Antibody Fv variants against a putative enzyme related to lactoylglutathione lyase

The binder covered a stretch of helix, several strands and their adjoining loops on the target, a putative enzyme related to lactoylglutathione lyase from Alphaproteobacteria. The heavy chain lay against the helix, while the light chain reached from that helix across the strands.

Target sequence: MKFAYTRLVTEDVPKLAAFYEKLLATPSTGNDDYVEFRPGGAILALASRKACEFMHGGDWVAGSNQSAILEFQVDDVDRERDRIDTLVTNWLQQPKDMPWGNRSMLFCDPDGNMINFFRPSAANS

Starting Fv sequence: VH: QVQLQESGPGLVKPSETLSLTCTVSGFSVSKSYWHWVRQAPGKGLEWLGVINGKGISIYNTPFTSRLTISVDTSKNQFSLKLSSVTAADTAVYYCARLDDGYLPHWGQGTLVTVSS VL: EIVLTQSPDFQSVTPKEKVTITCRASQSSDFPLHWYQQKPDQSPKLLIKHDSELASGIPSRFSGSGSGTDFTLTINSLEAEDAATYYCQQDNYISTTFGQGTKLEIK

In silico complex, binder last:
């Protein structure tokens, strides 16, 4: 068994893709209804509601994820904070040393999906 | 044995609507994914769009404003309408069935010429 | 959007020789790549599916290989009837794309 994809459902794939292209500093692969990103080899996909209905049937709701956090390990949390300063507008936690040893920051994408950029920090890596 | 056959007018005037039907035999149109692909004279294959058995369609971006693909389960057919045609829409039009990411079944193709 | 770029666009070939056609995806994906043969005035015919699997009824002189962004179709001993145009194709669950084609002609 392999955990292969996380797929986010969105009303506007081009708009959300533009955010993740800047956030992850990598181009997306796909079209206006479905794109993929491969940060470090893991797959993050963005799909329109229409694409999900086409693939699987049923009704889909975009932008309502409230119980998952997308976790990205980065080399330097403070450098990433400076890099994304003008990109991110919805901050939940600024860079902070966590009790378990990580340095971490928490924010939302344009759809309200929670994102954590972190680095293990028992020696700051 | 799955067979697909395109049908429709071979000549369409500029600014009018190109309309084609694909008749499917040996497989239920409601149980697969159905594509339209065209090929201008001397050019390569160009994907136009897809429809599933429930009538939900996805179009190639350049065609989203002009293309309609539909399915008729009672006749086991799917169809294409391309509005506001120009000479650039002159091509051989193919219908095809998708299976596991590839297209194993194609119609014979029908040439549609856009001319005054 | 993934763009598939084939090389060469055209090649004059000699019977019995080995011929290699490449297809390069603009971005890496997990999507399998498929190959088609099209002879003049005919519909495309599936040759290779899922990178390297021969389609039913296809002669064993055809083979496919590659992964990621770089894919290859090989004809190990060219026959005269292999003069045709060859296309690569990928599907991403909701849309499909084709390479621009490679035309093989007999010298």

Numbering is sequential along each chain and follows no antibody scheme. On the target, the helix presented K50, A51, E53, F54 and M55, the strands Y5, T29, Y34 and E36, and the loops D33 and R38. All structures and effects described here came from computation, and none from experiment. Each round edited the reference, meaning the best design up to that point, and was compared with it.

1. Heavy-chain I58T changed a CDR-H2 isoleucine that rested against target K50 and F54. We'd expect this variant to bind more weakly than the reference, and it was dropped. It could not be placed on the target with confidence, so its contacts were unknown. The smaller, more polar threonine probably offered the helix too little nonpolar surface.

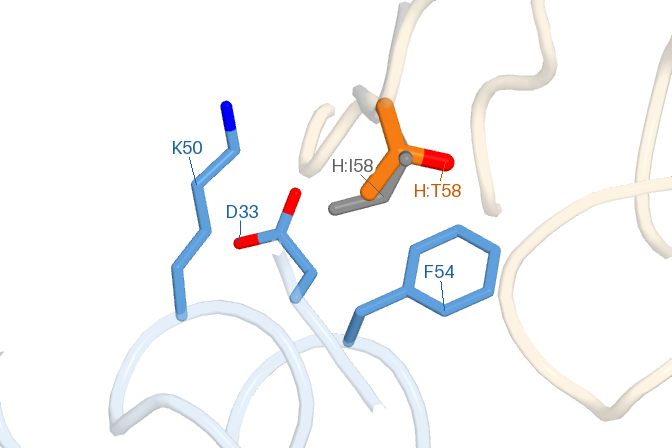
Heavy-chain I58T laid onto the earlier design's pose, with the old side chain in gray, the new one in orange and target D33, K50 and F54 in blue. Dashes in these pictures mark polar contacts in a single prediction; the text goes by what most predictions agree on, which may be fewer bonds.

2. Heavy-chain I56N and I58K replaced CDR-H2 isoleucines, the first touching target E53 and F54, the second K50 and F54. With these edits, the binder was expected to bind far less tightly, and neither was kept. No reliable binding geometry emerged. Polar side chains probably suited F54 poorly, and the lysine may have repelled target K50, but the two effects could not be separated.

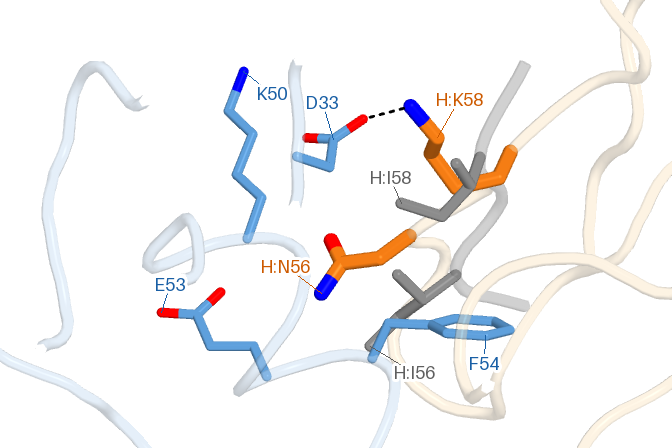
Heavy-chain I56N and I58K with target D33, K50, E53 and F54.

3. Light-chain F31K replaced a CDR-L1 phenylalanine that lay against target E36. Predicted binding showed a gain over the reference, and the edit was carried forward. The lysine formed a salt bridge with E36, which likely outweighed its closeness to the positive charge of target R38. Elsewhere, light-chain Y93 gained contact with target Y5, and light-chain Q27 lost a hydrogen bond to target T29.

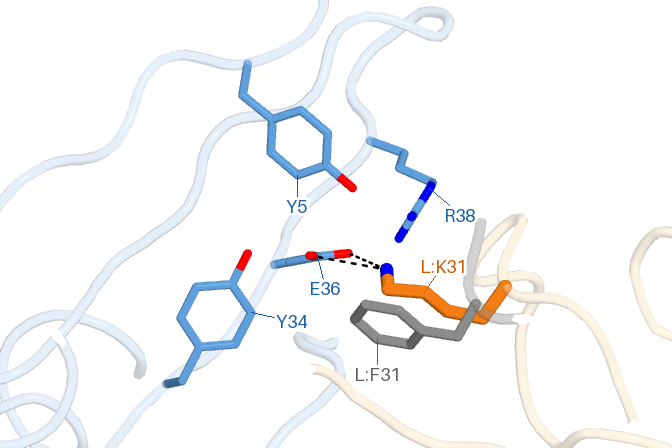
Light-chain F31K with target Y5, Y34, E36 and R38.

4. Heavy-chain I58F put a ring in place of the isoleucine, which by then touched target D33, K50 and F54. The computed effect on binding was favorable, and the variant became the reference. Phenylalanine kept those neighbors and also reached target A51, suggesting that it filled the space beside the helix more completely.

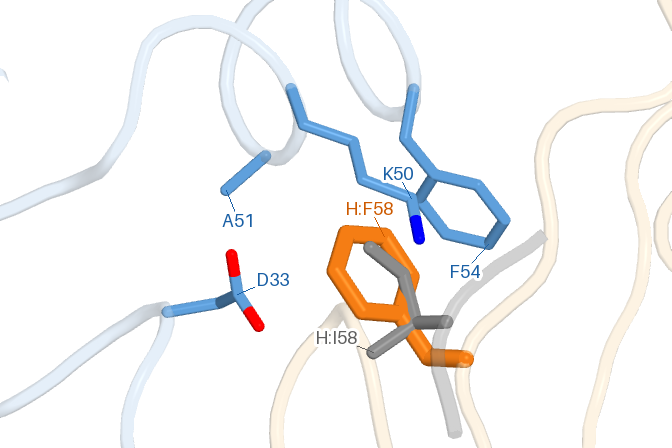
Heavy-chain I58F with target D33, K50, A51 and F54.

5. Light-chain K31Y and Y93F were made together. K31 had a salt bridge to target E36, Y93 in CDR-L3 touched target Y34 and M55, and both hydrogen-bonded to target Y5. We'd expect weaker binding from this pair, so the reference stood. The new Y31 hydrogen-bonded to E36 and F93 still met Y34 and M55, but the salt bridge and the bonds to Y5 were gone. Either edit could have caused the decline.

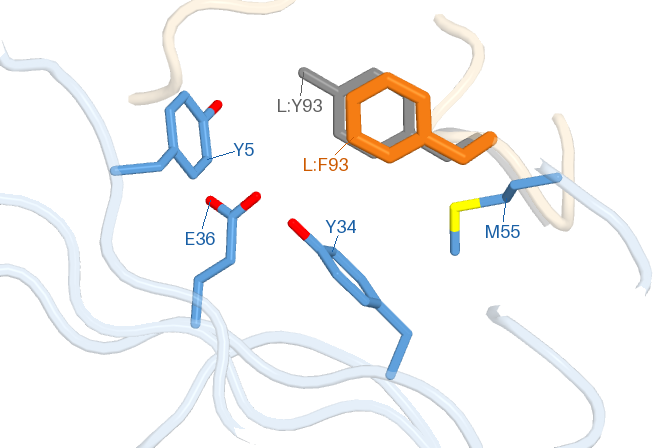
Light-chain Y93F with target Y5, Y34, E36 and M55.

6. Heavy-chain Y33F removed the hydroxyl from a CDR-H1 tyrosine that leaned on target F54. The binder was expected to bind about as tightly as before, and the reference kept its tyrosine. Phenylalanine made the same contact, so the hydroxyl appeared to contribute little.

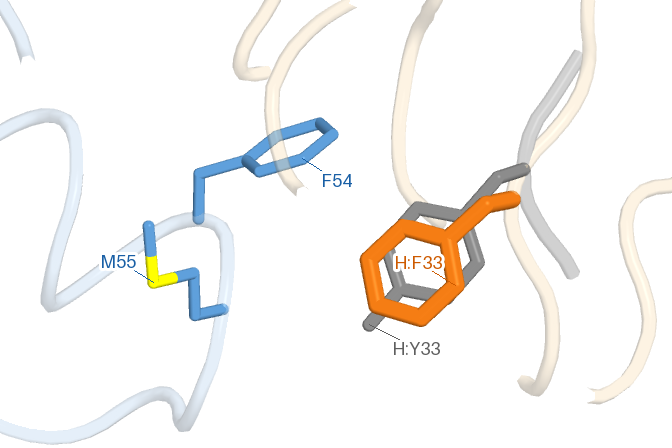
Heavy-chain Y33F with target F54 and M55.

7. Heavy-chain F58H exchanged the ring lying among target D33, K50, A51 and F54 for an imidazole. Modelled binding showed a loss relative to the reference, which stayed unchanged. Histidine touched the same residues, so the contacts did not explain the result. Its smaller, more polar ring may have been costlier to bury.

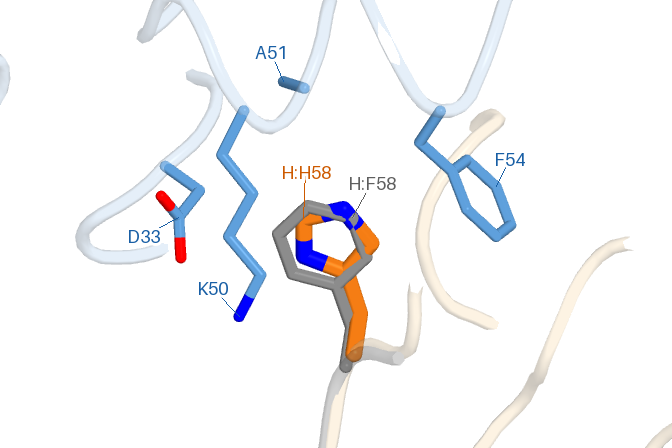
Heavy-chain F58H with target D33, K50, A51 and F54.

8. Heavy-chain Y33E was paired with light-chain N92F in CDR-L3. The tyrosine had touched target F54, and the asparagine target Y34. The predicted effect was favorable, and both edits entered the reference. Heavy-chain E33 stayed against F54, while light-chain F92 spread across target T29, Y34 and E36. Broader coverage of the strands was a plausible cause, although neither edit was tested alone.

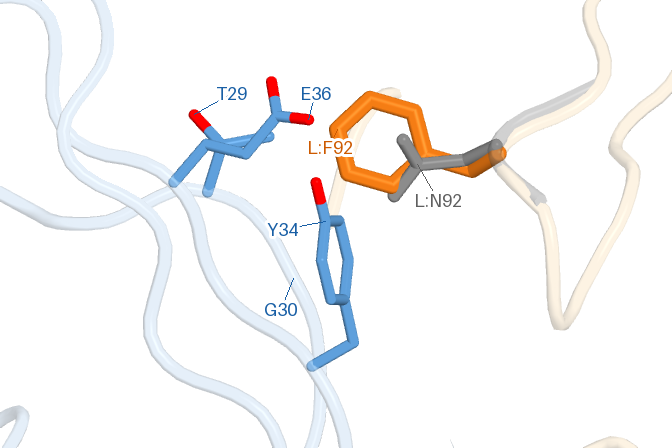
Light-chain N92F with target T29, G30, Y34 and E36.

9. Heavy-chain N52L came with light-chain Y93W. N52 in CDR-H2 touched target F54 and hydrogen-bonded to its backbone, while Y93 bonded to target Y5 and lay against Y34 and M55. We'd expect binding to be weaker than the reference's, and the pair was dropped. Leucine still touched F54 but could not make the backbone bond. Tryptophan contacted Y5, Y34 and M55 and hydrogen-bonded to target Y34 and E36, yet light-chain K31 lost its links to Y5 and E36. The polar contacts lost on either chain may have outweighed the new ones.

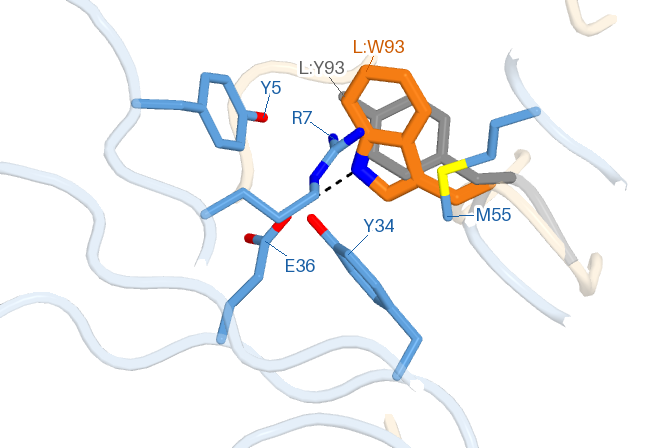
Light-chain Y93W with target Y5, R7, Y34, E36 and M55.

10. Heavy-chain I56Y was combined with light-chain S28P in CDR-L1. The isoleucine lay along target K50, E53 and F54, and the serine's backbone hydrogen-bonded to target R38. The binder was expected to bind less tightly, and the reference stood. Tyrosine kept E53 and F54 but lost K50, while proline only grazed R38. A poorer fit at either site could have been responsible.

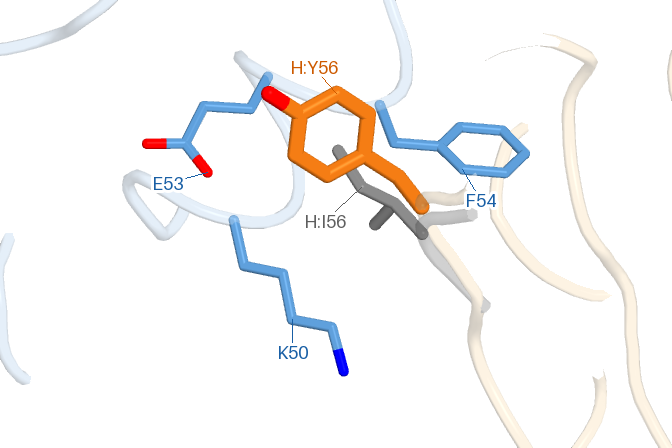
Heavy-chain I56Y with target K50, E53 and F54.

11. Heavy-chain F58L put an aliphatic side chain where the ring met target D33, K50, A51 and F54. The result was a large loss in predicted binding, and the edit was not kept. Leucine reached only K50 and F54, and other contacts shifted, with heavy-chain I56 losing K50. Hydrophobicity alone seemed insufficient here without the ring's reach and flat shape.

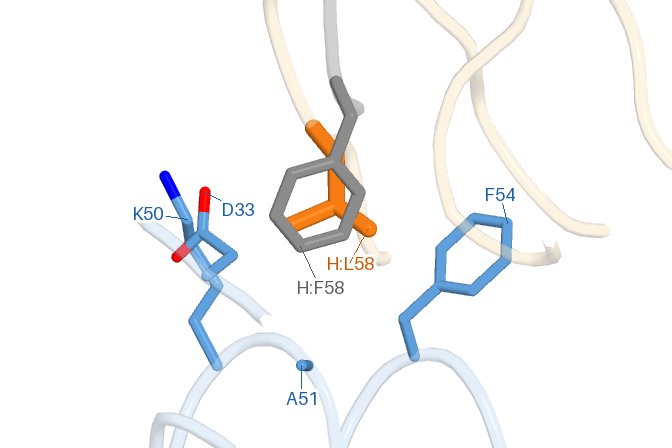
Heavy-chain F58L with target D33, K50, A51 and F54.

12. Heavy-chain F58V and light-chain I94R changed residues that both touched target D33, A51 and F54. F58 also met target K50, and I94 in CDR-L3 met target Y34. The computed effect was strongly unfavorable, and both edits were dropped. The modelled complex was too uncertain to assign contacts. Shrinking one side chain and charging the other probably disrupted the nonpolar cluster around F54.

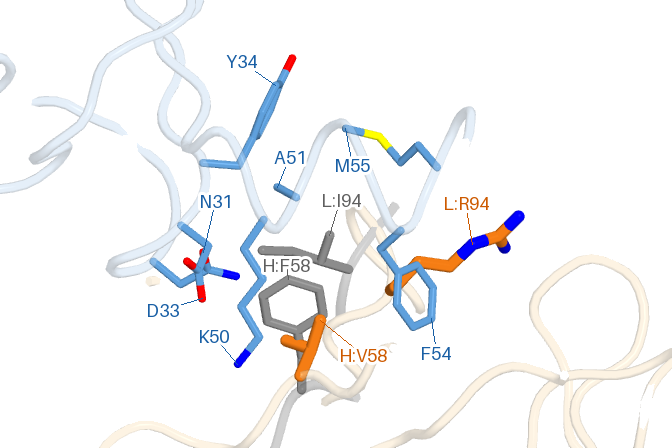
Light-chain I94R and heavy-chain F58V with target N31, D33, Y34, K50, A51, F54 and M55.

13. Heavy-chain F58Y added a hydroxyl to the ring beside target D33, K50, A51 and F54. We'd expect this variant to bind more weakly than the reference, so phenylalanine stayed. Tyrosine retained those contacts and added hydrogen bonds to D33 and the backbone of A51, so the contacts alone did not account for the loss. The new bonds may not have repaid the cost of stripping water from the hydroxyl.

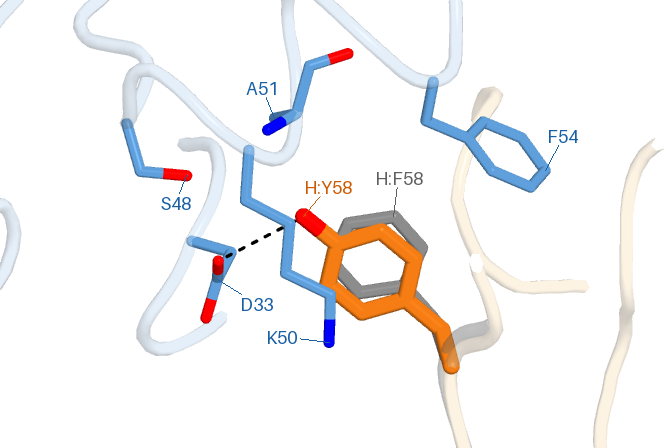
Heavy-chain F58Y with target D33, S48, K50, A51 and F54.

14. Heavy-chain E33I accompanied light-chain I94W. The glutamate touched target F54, and the light-chain isoleucine sat among target D33, Y34, A51 and F54. With this pair, the binder was expected to bind far less tightly, and the reference stood. Both new residues kept the old contacts, and tryptophan added target M55. However, light-chain Y93 took up hydrogen bonds to target Y34 and E36, while light-chain K31 lost its salt bridge to E36 and its bond to target Y5. The bulky indole may have forced this rearrangement, though its role was not isolated.

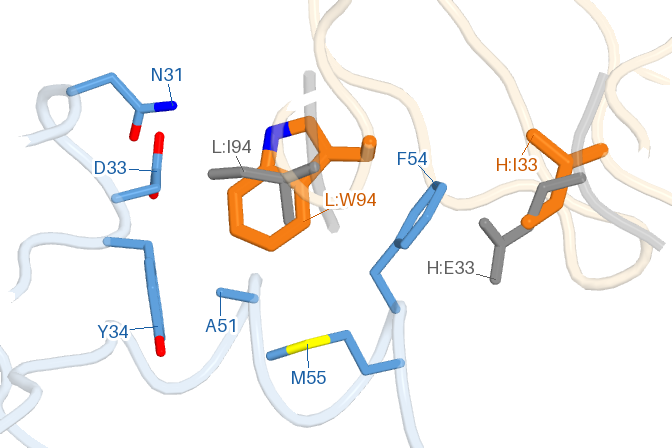
Light-chain I94W and heavy-chain E33I with target N31, D33, Y34, A51, F54 and M55.

15. Heavy-chain I56L and light-chain F92E replaced residues touching target K50, E53 and F54, and target T29, Y34 and E36, respectively. Predicted binding showed a loss relative to the reference, and neither edit was kept. Leucine had the same neighbors, but glutamate held no lasting contact, perhaps because E36 repelled it. Heavy-chain N52 also lost its bond to the F54 backbone, and light-chain D30 its salt bridge with target R38, so both edits may have contributed.

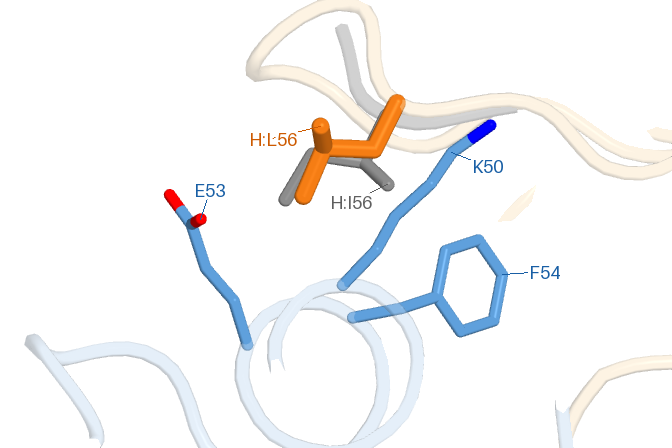
Heavy-chain I56L with target K50, E53 and F54.

The best design overall was the reference from round 8, carrying heavy-chain Y33E and I58F and light-chain F31K and N92F. It was predicted to bind far better than the starting Fv, with moderate confidence in its modelled interface.

Final Fv sequence: VH: QVQLQESGPGLVKPSETLSLTCTVSGFSVSKSEWHWVRQAPGKGLEWLGVINGKGISFYNTPFTSRLTISVDTSKNQFSLKLSSVTAADTAVYYCARLDDGYLPHWGQGTLVTVSS VL: EIVLTQSPDFQSVTPKEKVTITCRASQSSDKPLHWYQQKPDQSPKLLIKHDSELASGIPSRFSGSGSGTDFTLTINSLEAEDAATYYCQQDFYISTTFGQGTKLEIK

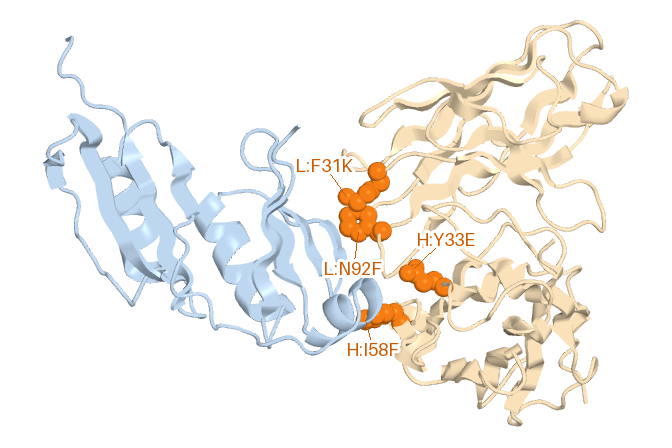
The whole final complex, with the target in pale blue, the binder in pale orange and the side chains that differ from the start as orange spheres.

At the target helix, the predictions favored a nonpolar enclosure of F54, built from phenylalanine at heavy-chain 58 and isoleucines at heavy-chain 56 and light-chain 94, with heavy-chain N52 bonding to the target backbone. The evidence was clearest at heavy-chain 58, where phenylalanine outranked both aliphatic side chains and more polar rings. Heavy-chain 33 appeared more tolerant.

Across the strands, the predictions favored lysine at light-chain 31 to pair with target E36. Judging from paired edits only, they also favored phenylalanine at light-chain 92 to cover target T29, Y34 and E36, and tyrosine at light-chain 93 to bond with target Y5. Paired edits likewise argued against an acid at light-chain 92, arginine at light-chain 94, and tryptophan at light-chain 93 or 94, where added contacts came with the loss of the E36 salt bridge.